# Mutating a minibinder against Stonustoxin subunit alpha-like

The target is Stonustoxin subunit alpha-like, from Clupeocephala.

Target sequence: HQLTLDPNTLNQWLRLSERKRAIIQTKKKQPYPDHPDRFDYWFQVLCRESVCGRCYWELEWSGTRVFISVSYKSISRKGRGNECGFGCNDQSWSLICFPSKYSFRHNNIETDLPVKSISSRIGVYVDHSAGTLSFYSVSDTMSLIHTVQTTFTQPLYPGFNVVKRVSSVKLC

Starting binder sequence: MKLTKAQLEKLNDLIILYKMEDDKQEVLRDLEQYVRDNGFSGDAQEIVQIVRQGIEEGMPEDVVVAAMYAAYDRIKAQ

Predicted complex (target, then binder):
């Protein structure tokens, strides 16, 4: 039920903080040991736990661009190719959060979403058996950002991409 | 020209910093200095020109990075 970030997947330009619940981009490459599960190019991390059944979790984000994603564990880890990037392939789905908008990306197709109330807090809902993935902007009220209807064939793992130095994400 | 493993890693780090930093001129200066200090020619000089042109023409970041990596990959293959 409680989600934690998996340090073995963590890219070397990211570091964990707040008891492995937050990530930030750093200008200094971290001396993490090689690991087959580590993203070696994309500024990404996966959670250790899968989300199954009907699950809801929240996170806080800040900065200029962050990716709030779910992915199959089988996503590729090594190299610069799109097969490794969240939302760039058929194994992963991303909400992309900007200060002024949201976009959604899957199979490397990015769609700007209608302007809504932008919040630093995002809710994510998965109904695995129904194939539903929904994102919410959470403030005083909860506003649907986007919903995806598909078929999930593997367990889903929450994941995050933090490209720019000033950006961060924290699991709530 | 064949770069050492450490030189290739530093060059890749500079490409990564280009992606991370908003101040593209700062990255250009660091890249120019690195290429100059090591006397690199050929494709390494091309990477410098790709960044300079990208800044001058206002090219999208992902286009510049893809071009940088095309040159980087040619160096690595030598």
């Amino acid at each position: 039920h409680q989600l934690t970030l998996d340090p073995n997947t963590l890219n070397q330009w990211l570091r964990l903080s707040e008891r492995k619940r937050a990530i930030i981009q750093t200008k200094k490459k971290q001396p993490y040991p090689d690991h087959p599960d580590r993203f070696d190019y994309w500024f990404q991390v996966l959670c250790r736990e899968s989300v199954c059944g009907r699950c809801y979790w929240e996170l806080e984000w800040s900065g200029t661009r962050v990716f709030i994603s779910v992915s199959y564990k089988s996503i590729s880890r090594k190299g610069r190719g799109n097969e490794c990037g969240f939302g760039c392939n058929d194994q992963s789905w991303s909400l992309i959060c900007f200060p002024s908008k949201y976009s959604f990306r899957h199979n490397n197709i990015e769609t700007d979403l209608p302007v809504k109330s932008i919040s630093s807090r995002i809710g994510v809902y998965v109904d695995h058996s129904a194939g539903t993935l929904s994102f919410y902007s959470v403030s005083d009220t909860m506003s649907l950002i986007h919903t995806v209807q598909t078929t999930f064939t593997q367990p889903l793992y929450p994941g995050f991409n933090v490209v720019k130095r000033v950006s961060s994400v924290k699991l709530c | 020209m064949k770069l050492t493993k450490a030189q290739l890693e530093k060059l890749n780090d500079l490409i990564i910093l280009y992606k991370m930093e908003d101040d593209k001129q700062e990255v250009l200066r660091d890249l120019e200095q690195y290429v100059r200090d090591n006397g690199f020619s050929g494709d390494a000089q091309e990477i410098v020109q790709i960044v300079r042109q990208g800044i001058e023409e206002g090219m999208p970041e992902d286009v510049v990075v893809a071009a940088m990596y095309a040159a980087y990959d040619r160096i690595k293959a030598q």

All structures and effects on binding described here are computed, not measured in experiments.

## E21→D

What happens when E21, in the loop after the binder's first helix, is shortened to aspartate? Predicted affinity hardly changes, and the starting design remains the parent. Aspartate keeps glutamate's salt bridges to the target's K27 and R165, so either acid seems able to reach them.

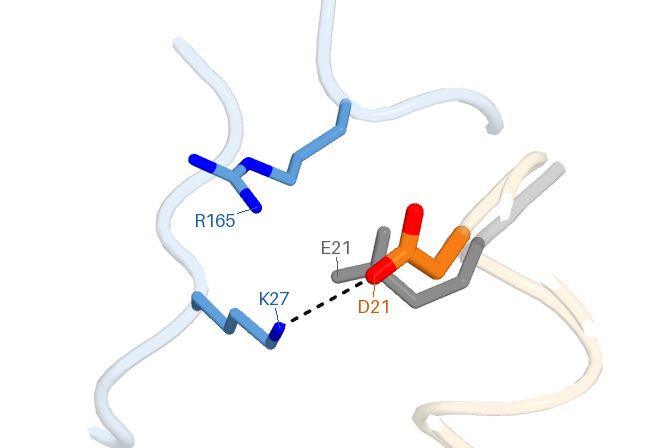
E21→D beside the target's K27 and R165, with the old side chain gray, the new one orange and target residues blue. Throughout, dashed lines are the polar contacts of just the one model drawn; the text goes by what most predictions agree on, which may be fewer bonds.

## M20→W

How does tryptophan fare in place of M20 on helix 1? The modelled interaction gets weaker, and the mutation is dropped. Methionine lies against the target's W13, Q25 and F43. Tryptophan keeps F43 but trades the others for W42 and V163, while binder K19 loses its hydrogen bond to target Y41. The rigid ring probably cannot settle where methionine does.

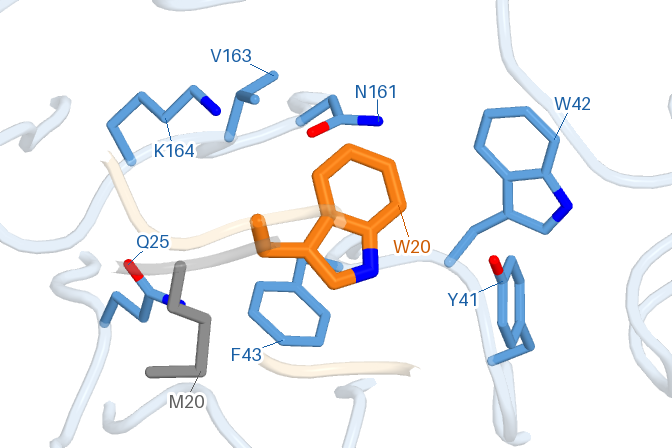
M20→W with the target's Q25, Y41, W42, F43, V163 and K164.

## L17→E

What does an acid do at L17, also on helix 1? Predicted affinity stays about level, so the parent is kept. Leucine rests on target W13, whereas glutamate only grazes R165. Binder K19 gains contact with target V163, and binder E26 loses its salt bridge to K27. Leucine's packing appears dispensable, or these shifts offset its loss.

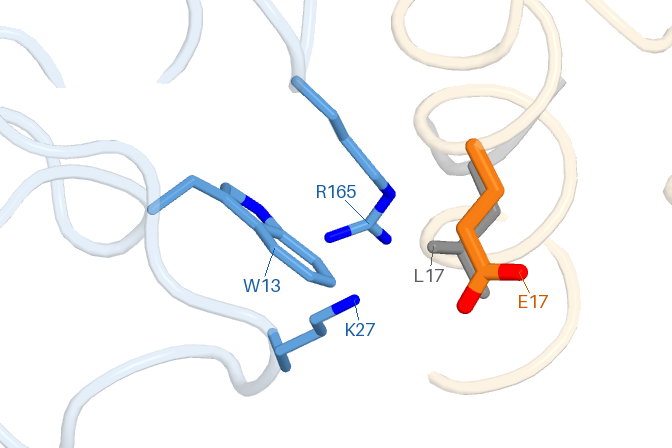
L17→E with the target's W13, K27 and R165.

## M20→Y

And tyrosine at binder position 20? This mutant has lower predicted affinity and is set aside. Like tryptophan, tyrosine contacts the target's F43 and V163 but leaves W13 and Q25. Binder D13 gains packing against target K29, evidently without making up for what looks like a poorly fitting ring.

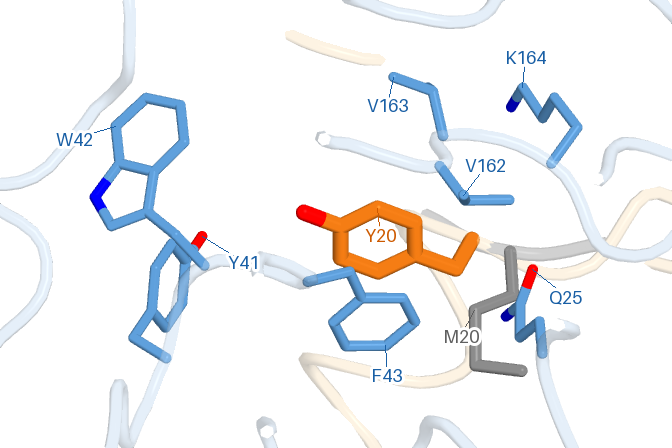
M20→Y with the target's Q25, Y41, W42, F43 and V163.

## M20→I

What if binder M20 becomes isoleucine? The modelled interaction gets stronger, and this mutant becomes the parent. Isoleucine retains methionine's contacts with the target's W13, Q25 and F43 and adds K27 and R165. A compact, branched side chain seems to fit between the aromatic rings and the hydrocarbon stems of those basic residues.

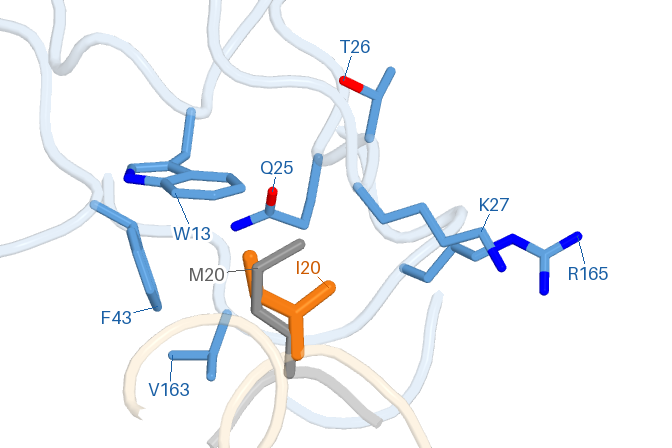
M20→I with the target's W13, Q25, K27, F43 and R165.

## E21→R

How does reversing the charge at binder loop position 21 play out? Predicted affinity falls, so glutamate stays. E21 packs against target K27 and pairs with both K27 and R165, while arginine merely brushes K27. Neighbouring binder D22 picks up a salt bridge to R165, but this positive patch appears to prefer an acid at 21.

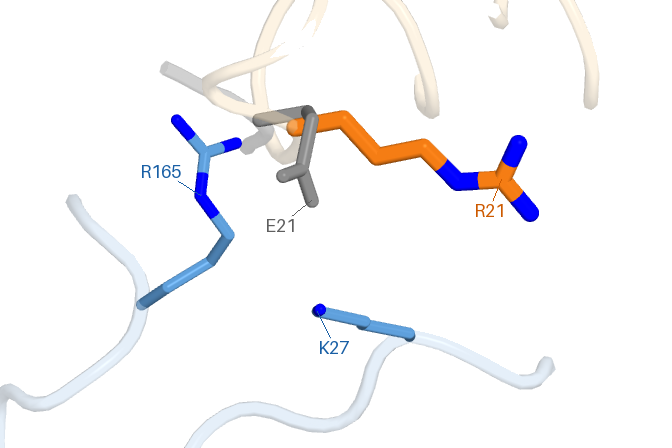
E21→R with the target's K27 and R165.

## D22→Y/Y69→F/D73→N

What comes of changing the binder's loop residue D22 together with Y69 and D73 on helix 4? The modelled interaction is about as strong as before, and none of the mutations is kept. Y22 lies against the target's T64 and K164, where aspartate only skimmed K164. F69 preserves tyrosine's packing on Y41 and R80, and N73 replaces a salt bridge to R80 with a hydrogen bond.

Binder E21 also gains a backbone hydrogen bond with target K164, and binder E61 a salt bridge to target R65. Gains and losses may be cancelling.

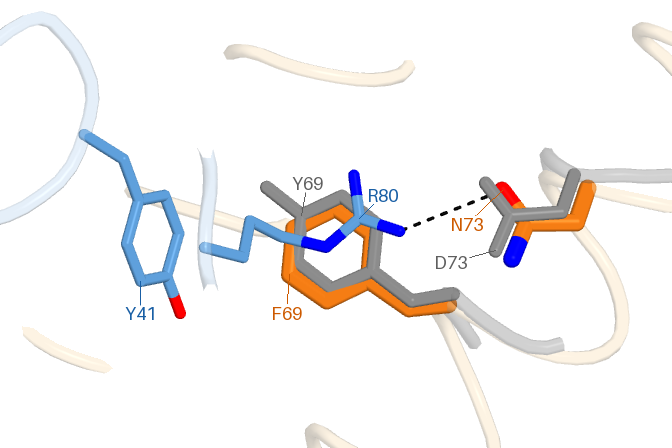
Y69→F and D73→N with the target's Y41 and R80.

## E9→W

What is the effect of tryptophan at E9, early in the binder's first helix? Predicted affinity is far lower, and the parent stands. Glutamate forms a salt bridge with target K29, but the mutant cannot be placed reliably on the target. The ring's bulk may be to blame, though there are no dependable contacts to confirm that.

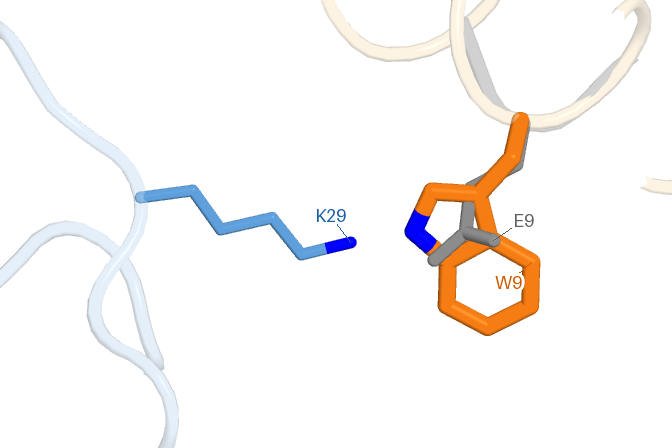
E9→W with the target's K29.

## D13→E/I20→Y/Y69→N

How does the binder respond to these changes across helices 1 and 4? The modelled interaction gets much weaker, and all are discarded. In the parent, D13 contacts the target's W13 and K29, I20 nestles among W13, Q25, K27, F43 and R165, and Y69 rests on Y41 and R80. The mutant's binding arrangement is too uncertain to compare. Tyrosine at 20 is a suspect, given its earlier showing, but its share cannot be separated.

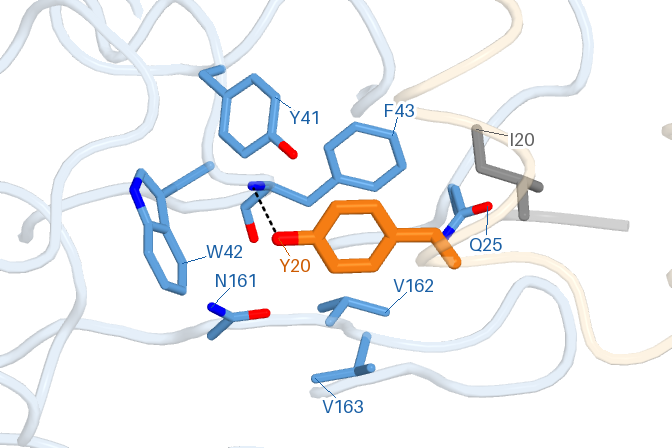
I20→Y with the target's Q25, Y41, W42, F43 and V163.

## L17→F/K24→R/Y69→N

What about pairing Y69→N with changes on the binder's helices 1 and 2? Predicted affinity is lower, leaving the parent in place. F17 keeps leucine's contact with target K27 but loses W13, and R24 sits near the like-charged K164 just as lysine does. N69 still touches R80 but no longer Y41. Reduced packing against the target's aromatic residues is a plausible cause, though no mutation is isolated.

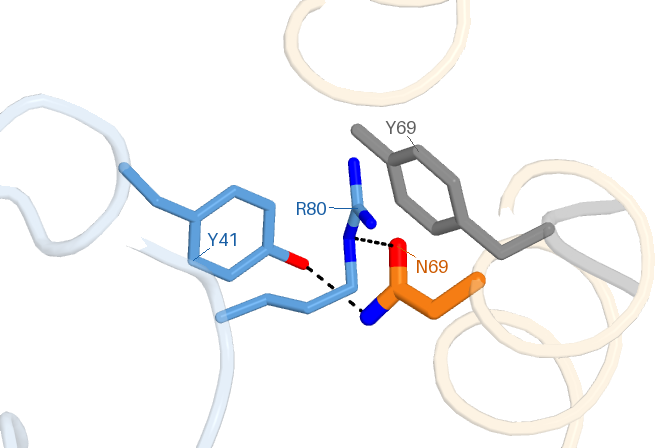
Y69→N with the target's Y41 and R80.

## L3→M/I16→Q/K19→H

What follows from mutating L3, near the binder's N terminus, along with I16 and K19 on helix 1? Predicted affinity is essentially unchanged, and the mutant is not adopted. Neither residue at position 3 makes lasting contact with the target. Q16 covers the target's W13, Y41 and F43 as isoleucine does. H19 exchanges lysine's hydrogen bond to Y41 for packing on F43 and keeps the backbone hydrogen bond with K164. This surface seems to tolerate some polarity if it stays covered.

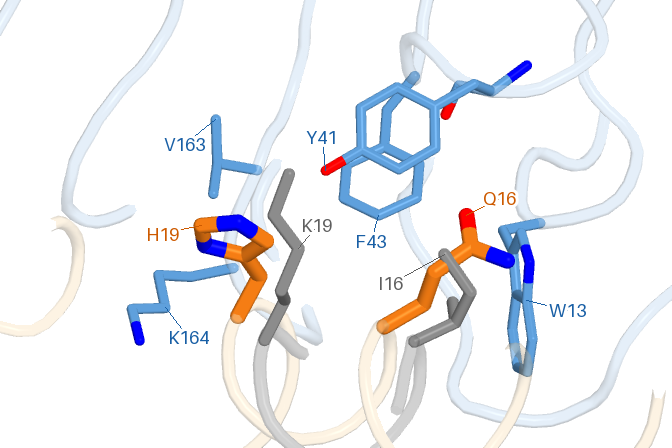
I16→Q and K19→H with the target's W13, Y41, F43, V163 and K164.

## E61→K

What does lysine do in place of E61 on the binder's fourth helix? The modelled interaction weakens sharply, so the acid is retained. A salt bridge to target K164 gives way to neighbouring positive charges. Binder K19 also loses its backbone hydrogen bond with K164, and binder I16 its contact with Y41, suggesting that repulsion disturbs the wider interface.

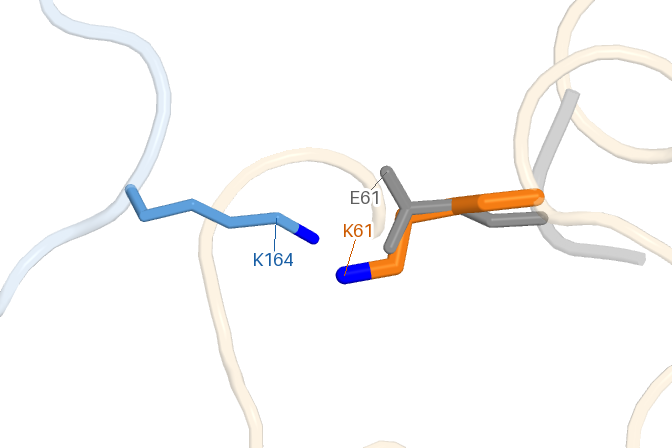
E61→K with the target's K164.

## V65→W

How does a larger residue fare at V65, a turn further along that helix? Predicted affinity drops, and valine stays. Tryptophan presses against target Y41, which valine scarcely reaches. However, binder K19 loses its hydrogen bond to Y41 and now lies against target V163 and near the positive R65. The added contact probably comes at the price of crowding a neighbour.

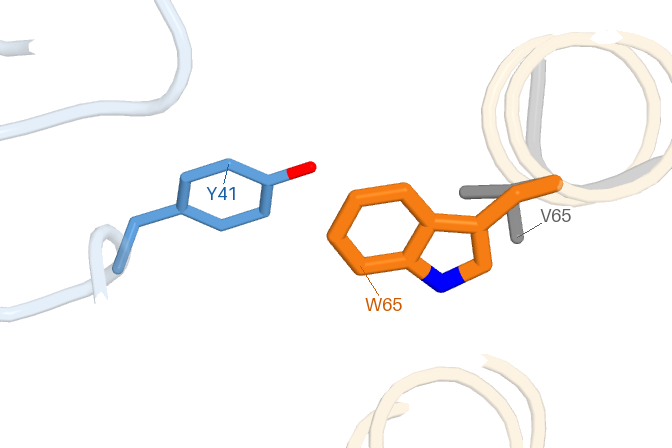
V65→W with the target's Y41.

## K19→I

What if the binder's K19, on helix 1, becomes isoleucine? Predicted affinity rises, making this mutant the new parent. The hydrogen bond to target Y41 gives way to packing on both Y41 and F43, and the backbone hydrogen bond with K164 survives. A hydrophobic side chain likely suits these rings, and removing a positive charge near K164 may help too.

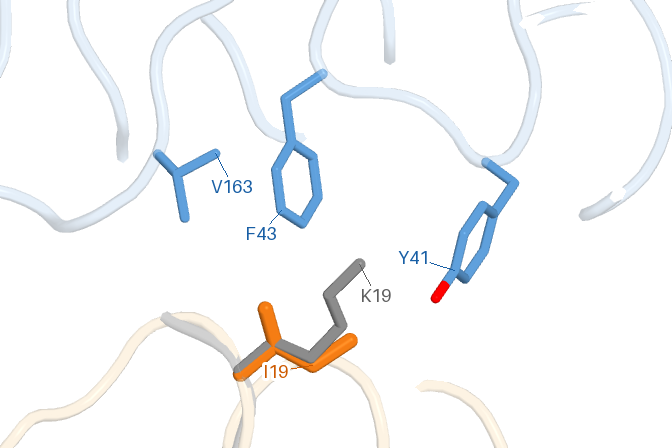
K19→I with the target's Y41, F43 and V163.

## E21→D

How does aspartate at binder position 21 behave in this parent? The modelled interaction holds roughly steady, and glutamate is kept. Both acids lie against target K27, but the salt bridge switches from R165 to K27, apparently an even trade.

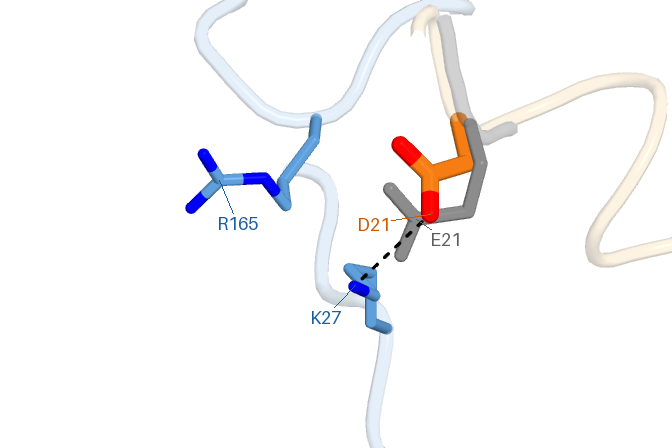
E21→D with the target's K27 and R165.

## I20→M/S41→T/D62→E

What happens when methionine returns to binder position 20, alongside changes at loop residue S41 and helix 4 residue D62? The modelled interaction gets weaker, and the parent is retained. Positions 41 and 62 have no persistent target contacts before or after, and methionine touches the target's W13, Q25 and F43 just as isoleucine does here. Binder E26 gains a salt bridge to K27 while binder E9 loses one to K29. These contacts do not explain the decline, although it agrees with the earlier preference for isoleucine.

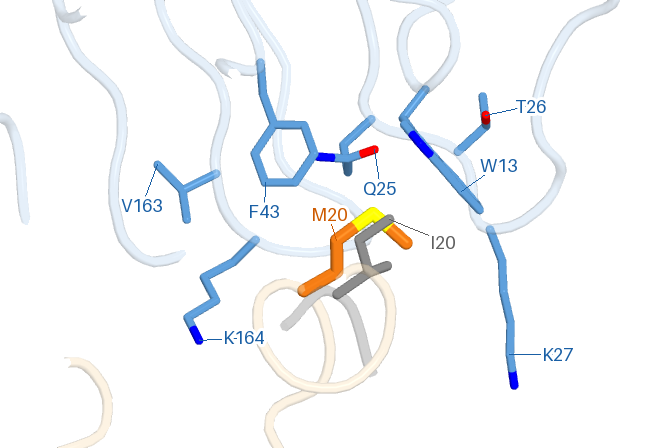
I20→M with the target's W13, Q25, K27 and F43.

## E9→Q/L17→H/E21→D

What results from combining E21→D with changes at E9 and L17 on the binder's first helix? Predicted affinity is higher, and all are carried forward. Q9 gives up the salt bridge to target K29 and only grazes it, while H17 keeps leucine's contacts with W13 and K27. D21 pairs with both K27 and R165, where glutamate pairs only with R165.

Nearby, binder I20 gains packing on K27 and a backbone-to-backbone hydrogen bond with R165, and binder D22 gains a salt bridge to K164, though binder D13 stops packing against K29. The loop seems better seated, but since E21→D alone makes little difference, the credit belongs to the combination.

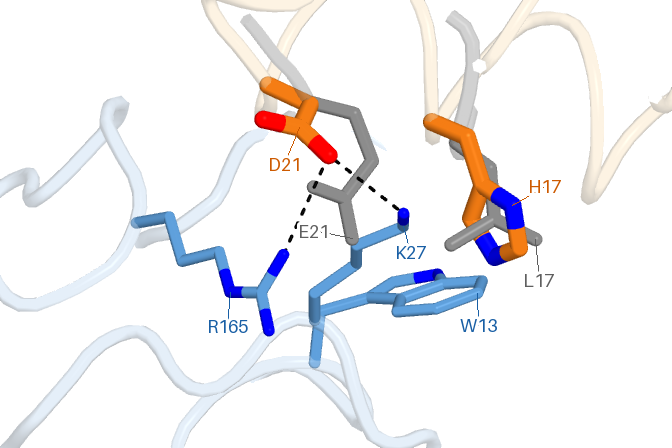
E21→D and L17→H with the target's W13, K27 and R165.

## The design and its target

The best design carries E9→Q/L17→H/K19→I/M20→I/E21→D. Its interface is modelled with confidence, and its predicted affinity is far higher than that of the starting binder.

Final binder sequence: MKLTKAQLQKLNDLIIHYIIDDDKQEVLRDLEQYVRDNGFSGDAQEIVQIVRQGIEEGMPEDVVVAAMYAAYDRIKAQ

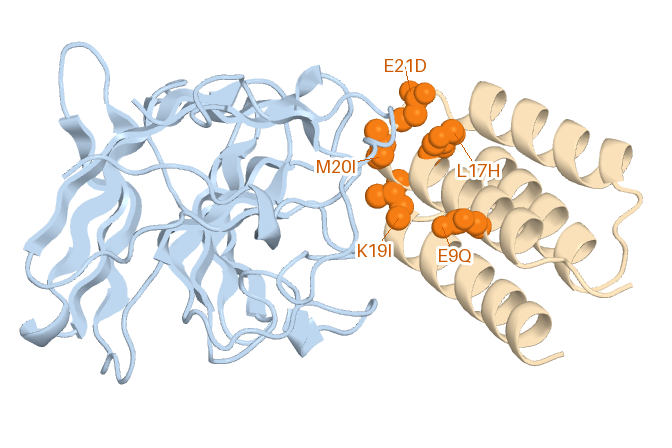
The whole final complex, with the target pale blue, the binder pale orange and side chains that differ from the start as orange spheres.

The predictions favor covering the target's W13, Y41 and F43 with compact side chains from helix 1. Isoleucine is the preferred residue at binder positions 19 and 20, with I16 packing alongside and position 17 more tolerant. On helix 4, an aromatic residue at 69 maintains contact with target Y41 and R80.

Around this aromatic patch, the models favor acids facing the target's basic residues: aspartate or glutamate at 21 for K27 and R165, and E61 for K164. Binder D13, D22 and D73 add salt bridges to K29, K164 and R80 respectively, though none is tested alone, and the bridge from position 9 appears expendable. The changes to avoid, by these predictions, are positive charges at binder positions 21 and 61, large aromatic rings at 20, and tryptophan at 9 or 65.